Engineer: An arginine on the target, a chorismate mutase domain-containing protein from Globicatella, faces acidic side chains on our 76-residue minibinder.

The target sequence is: MLGQQRAKIDQIDTQLVKLFEERMKVVEEIIDIKIGLNMDILDSSRESKVIETAVSRLENPELASETREFFTELMSISRNYQAKIRQNKLN

The starting binder is: SRSEIAERLEESMLSGVNELAKNGGLTPKQLVIAKRLIKDAVEDVKEAKSEEEYRRLMKSLESFAEAIRQKQAKQQ

Predicted structure:
Amino acid sequence: MLGQQRAKIDQIDTQLVKLFEERMKVVEEIIDIKIGLNMDILDSSRESKVIETAVSRLENPELASETREFFTELMSISRNYQAKIRQNKLN
Amino acid sequence: SRSEIAERLEESMLSGVNELAKNGGLTPKQLVIAKRLIKDAVEDVKEAKSEEEYRRLMKSLESFAEAIRQKQAKQQ
Repeated sequence: MLGQQRAKIDQIDTQLVKLFEERMKVVEEIIDIKIGLNMDILDSSRESKVIETAVSRLENPELASETREFFTELMSISRNYQAKIRQNKLN
Repeated sequence: SRSEIAERLEESMLSGVNELAKNGGLTPKQLVIAKRLIKDAVEDVKEAKSEEEYRRLMKSLESFAEAIRQKQAKQQ
């Protein structure tokens, strides 16, 4: 009964992985600049702006809470990845 | 004015990253990204909704500008 829906989710997840990899490449490029300029302090209000921009792009406003949760975690993942890159380059 | 101060910092920072790139301190790709980061930070200052937000964002922008200036000085 759910085989068609599960196949659709699998297709969507494939695209999500691709987009996530593309996003993380950009995150890496940004941290490389910060390291190159010895920039240890940046205003974190950009993360809140990114989250609210994502919410504003929704066609279905009932997904606002879920979208905020998703992008909040995405920002956390991105920060952790940046920290990992910074640590590896300082070693 | 607040916008004029932010725009003066923007001009200085853009000039600084262009010079860094010219002297090999930034790759062409890094230069493009650095310019976008500068423009975004300046826009945030211009769009600040309160005195507290303005002061916080301006302090961050000035720290960014100082980092660029110090990097330039080390290349001379």

What surrounds that arginine?

Analyst: Target Arg46 forms salt bridges with binder Asp40 and Asp44. Nearby on the target are Asp43, Ser45 and Lys49, while its Ile30, Ile33, Leu37 and Met39 offer a nonpolar surface. The binder's second and third helices cover this site. All structures and binding outcomes here are predictions from a modeled interface, not measurements.

Engineer: What happens with A34Q and L57I?

Analyst: The pair ranks lower than the start. Binder Ala34, in helix 2, originally grazes target Ile33, and binder Leu57, in helix 3, grazes target Ser45. The variant cannot be placed reliably, so contacts offer no explanation and neither substitution can be singled out.

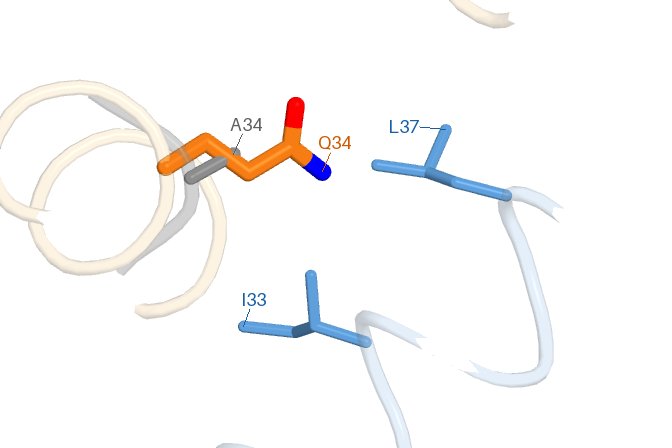
A34Q beside target Ile33 and Leu37, with the old side chain gray, the new one orange and target residues blue. Only one of the repeated predictions is pictured each time, with dashes for its possible hydrogen bonds; the description keeps to bonds found in a majority of the models.

Engineer: And L57H alone?

Analyst: Predicted affinity holds steady. Histidine rests against target Ser45 more fully than leucine does, and binder Lys71 gains contact with target Leu37, but the start remains the running best.

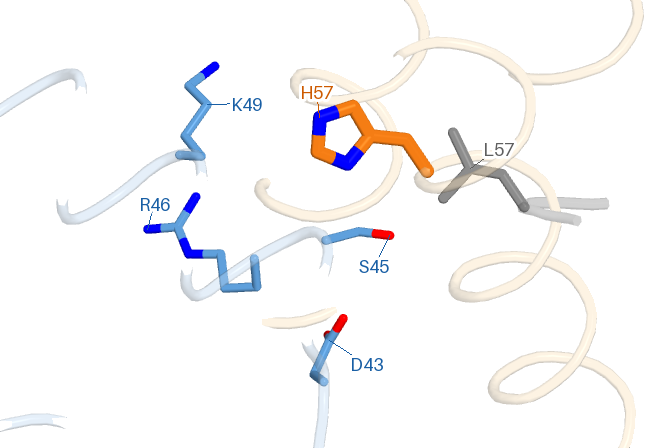
L57H with target Asp43, Ser45, Arg46 and Lys49.

Engineer: How about Q30E with K71R?

Analyst: They are predicted to be harmless, without a gain. Binder position 30 still lies against target Ile33, and arginine, another hydrogen-bond donor, preserves lysine's bond to the backbone of target Gly36.

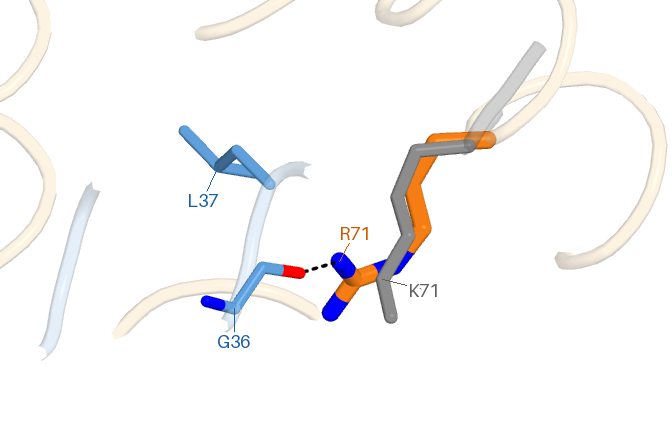
K71R near target Gly36 and Leu37.

Engineer: What does R56A do in helix 3?

Analyst: The rank hardly moves. A salt bridge to target Asp43 gives way to a faint touch on Ser45, while binder Lys71 picks up target Leu37. That bridge appears dispensable.

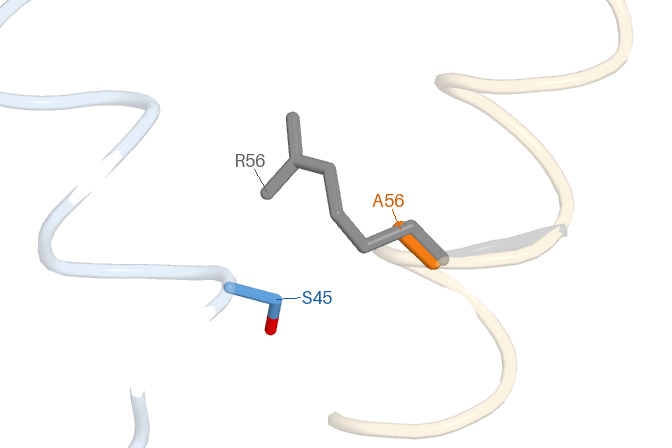
R56A near target Ser45, with the old binder laid onto the new pose.

Engineer: And L57Y?

Analyst: Predicted affinity is about the same. Tyrosine only skims target Asp43, Ser44 and Ser45, so its large ring apparently finds little to settle against. Binder Lys71 again meets target Leu37.

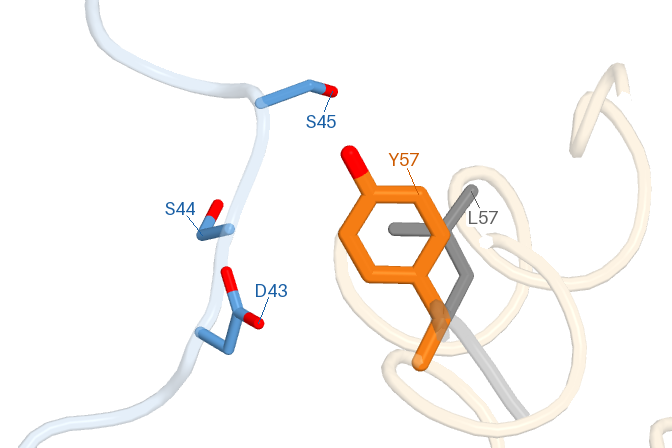
L57Y alongside target Asp43, Ser44 and Ser45.

Engineer: What comes of L26F plus Q30K?

Analyst: They rank level with the start. Binder loop position 26 loses its slight contact with target Leu37, while the binder's own Leu37 reaches target Ile33. Binder Lys30 lies on that isoleucine just as glutamine and glutamate do, suggesting this contact is indifferent to charge.

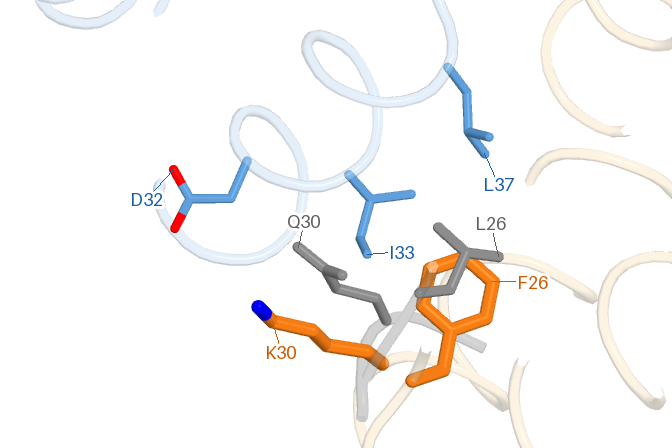
Q30K and L26F with target Asp32, Ile33 and Leu37.

Engineer: How do D40P and L57R fare?

Analyst: Together they are predicted to be neutral. Neither new residue keeps a stable target contact, and the salt bridge from binder position 40 to target Arg46 disappears. Gains elsewhere may compensate: binder Asp44 leans on target Lys49, binder Ser60 hydrogen-bonds to target Asp43, and binder Ala67 meets target Met39.

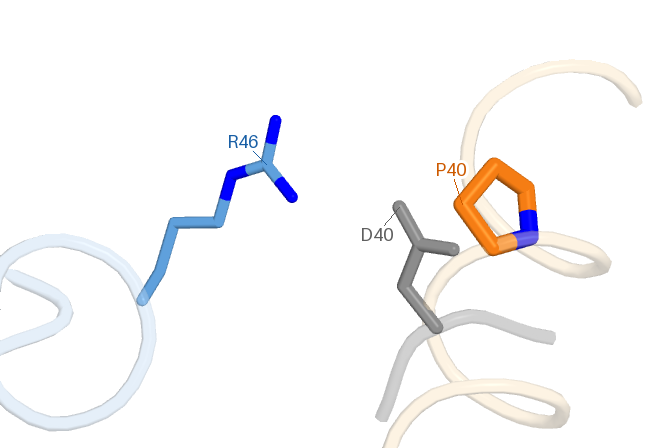
D40P near target Arg46.

Engineer: What about I33M in helix 2?

Analyst: Predicted binding is essentially unchanged. Methionine, also nonpolar, covers the same target residues, Glu29, Ile30 and Ile33. Binder Leu37 adds contact with target Ile33, to no evident benefit.

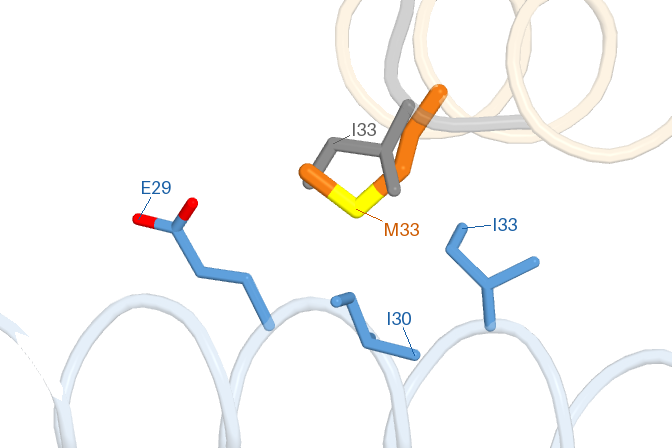
I33M against target Glu29, Ile30 and Ile33.

Engineer: And L26I with A34Y?

Analyst: This round ties with the start, which is still the running best. Binder Tyr34 covers target Ile33 and Leu37, and binder Ala67 also reaches that leucine. However, binder position 26 disengages, binder Lys71 loses its bond to target Gly36, and binder Lys29 approaches the likewise positive target Lys25. Gains and losses may cancel.

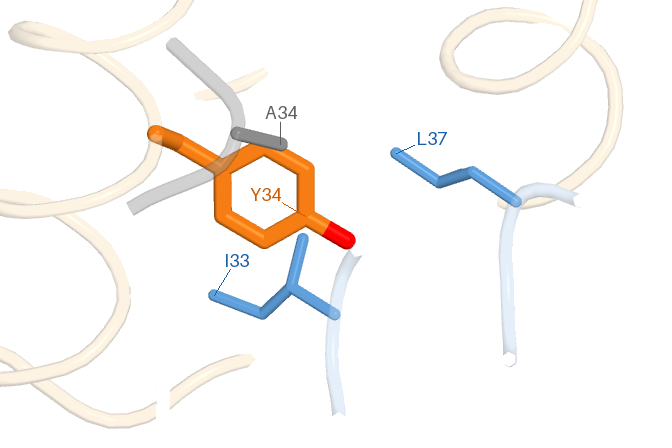
A34Y beside target Ile33 and Leu37.

Engineer: What happens when I33T accompanies L57H?

Analyst: Predicted affinity rises, making this the running best. The smaller binder Thr33 keeps target Glu29 and Ile33 but releases Ile30. Binder His57 rests on target Ser45 and hydrogen-bonds to it. Elsewhere, binder Gln30 gains packing and a hydrogen bond with target Asp32, and binder Leu37 meets target Ile33, while binder Asp40 retains only its salt bridge to target Arg46. Since L57H alone is neutral, the gain may come from threonine or from the combination.

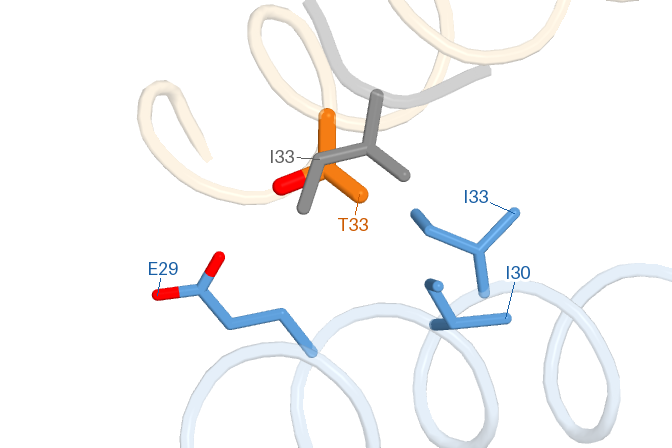
I33T with target Glu29, Ile30 and Ile33.

Engineer: On that background, what does D40T do?

Analyst: It is predicted to strengthen binding and is carried forward. The salt bridge to target Arg46 becomes a packing contact. Threonine's methyl group may suit the arginine's hydrocarbon stretch, with binder Asp44 already supplying a countercharge.

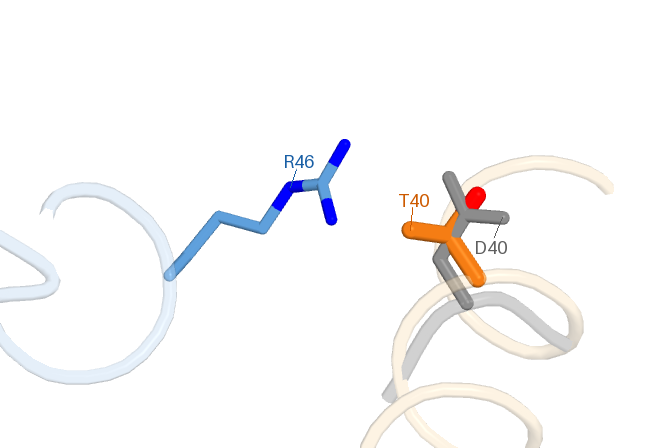
D40T beside target Arg46.

Engineer: How does R56A fare in this design?

Analyst: It ranks higher and joins the running best. Here binder Arg56 only brushes target Ser45, as alanine does, so there is no salt bridge to lose. The hydrogen bond from binder His57 to target Ser45 is regained in this model. A smaller neighbor may let histidine settle, which could explain why the same substitution is neutral beside leucine.

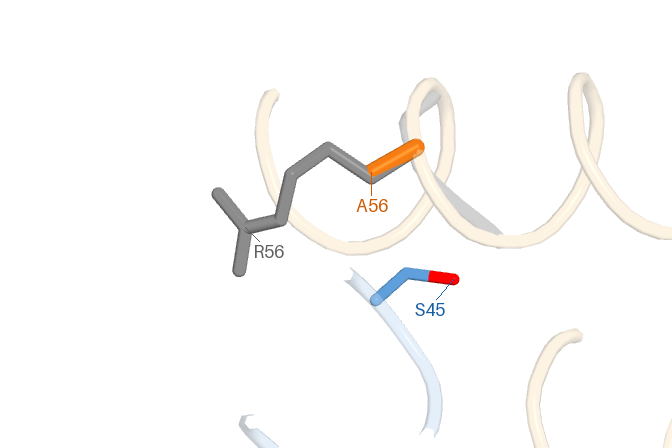
R56A near target Ser45.

Engineer: What about L20Y and S60N?

Analyst: Predicted affinity falls sharply, and both are dropped. Binder Tyr20, in helix 1, presses on target Leu37 where leucine only grazes it. Binder Asn60 touches target Asp43 but lacks serine's hydrogen bond. Either the lost bond or the added bulk could be responsible.

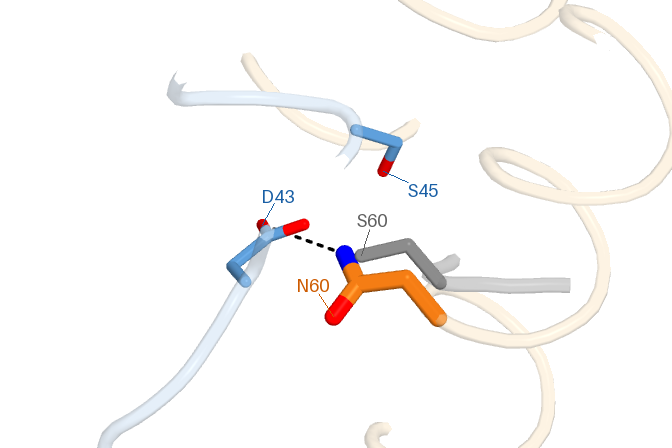
S60N with target Asp43 and Ser45.

Engineer: And P28K?

Analyst: It is predicted to be harmless, but is not kept. Neither proline nor lysine at this helix 2 position makes lasting contact with the target, which probably explains the tie.

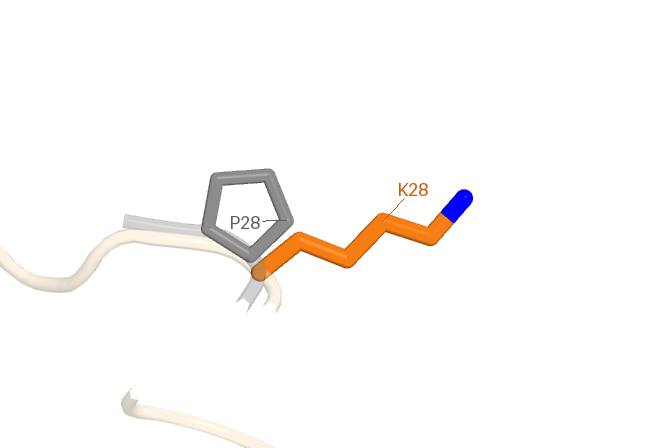
P28K, with no target residue close enough to draw.

Engineer: What follows from H57N with A67T?

Analyst: The design ranks far lower. In the running best, binder His57 bonds to target Ser45 and binder Ala67 sits against target Met39. Asparagine might be too short, or branched threonine too bulky, but the variant has no trustworthy placement to support either idea.

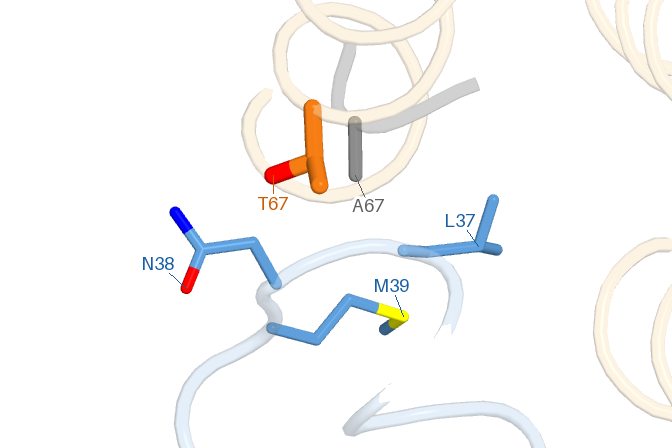
A67T near target Leu37, Asn38 and Met39.

Engineer: What does D44F do?

Analyst: It is predicted to weaken binding greatly. Phenylalanine in helix 2 lies against target Arg46 and Lys49 but cannot replace aspartate's salt bridges to them. This positive patch seems to need a countercharge more than added packing.

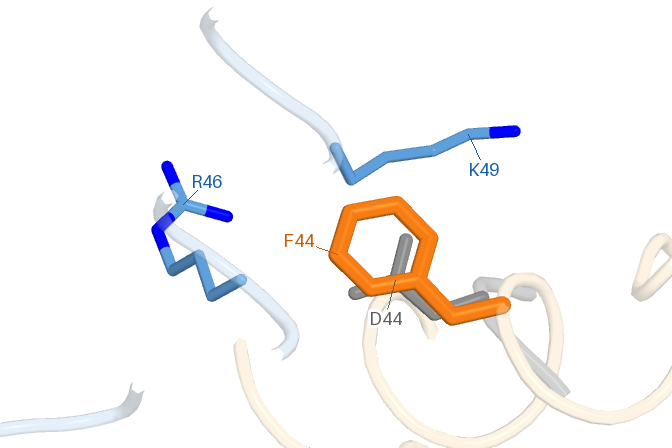
D44F facing target Arg46 and Lys49.

Engineer: Which design is best overall?

Analyst: The one carrying I33T, D40T, R56A and L57H. It ranks far higher than the start and has a confidently modeled interface.

Its sequence is: SRSEIAERLEESMLSGVNELAKNGGLTPKQLVTAKRLIKTAVEDVKEAKSEEEYRAHMKSLESFAEAIRQKQAKQQ

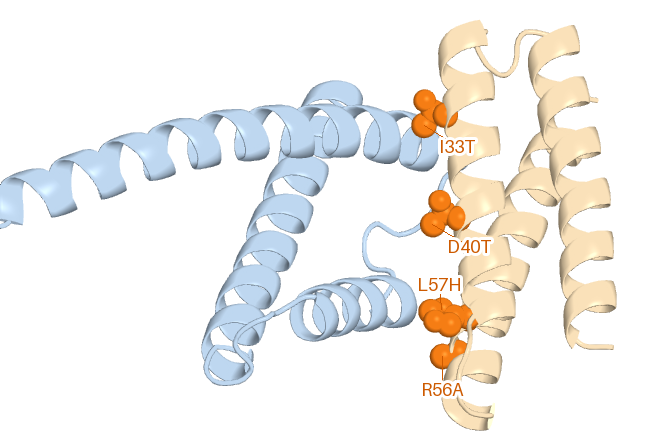
The whole final complex, with the target pale blue, the binder pale orange and side chains that differ from the start as orange spheres.

Engineer: So what does this target want from a binder?

Analyst: On helix 2, the predictions favor acidic Asp44 facing target Arg46 and Lys49, supported by Glu47, with threonine at binder position 40 against the arginine. Binder Thr33 and Leu37 cover the nonpolar surface around target Ile33. At its edge, binder Gln30 hydrogen-bonds to target Asp32, and binder Arg36 pairs with target Glu29.

On helix 3, they favor histidine at 57 bonding to target Ser45, in company with binder Thr33 and a small Ala56. Binder Ser60 bonds to target Asp43, binder Phe64 and Ala67 cover target Met39, and binder Lys71 reaches the backbone of target Gly36. Some of these roles, including that of Phe64, rest on modeled contacts alone.

The predictions argue most directly against trading the charge at binder position 44 for an aromatic ring. They also disfavor A34Q with L57I, L20Y with S60N, and H57N with A67T, though only as pairs. Extra bulk brings no reliable predicted gain, while a neutral substitution can become helpful once its neighbors change.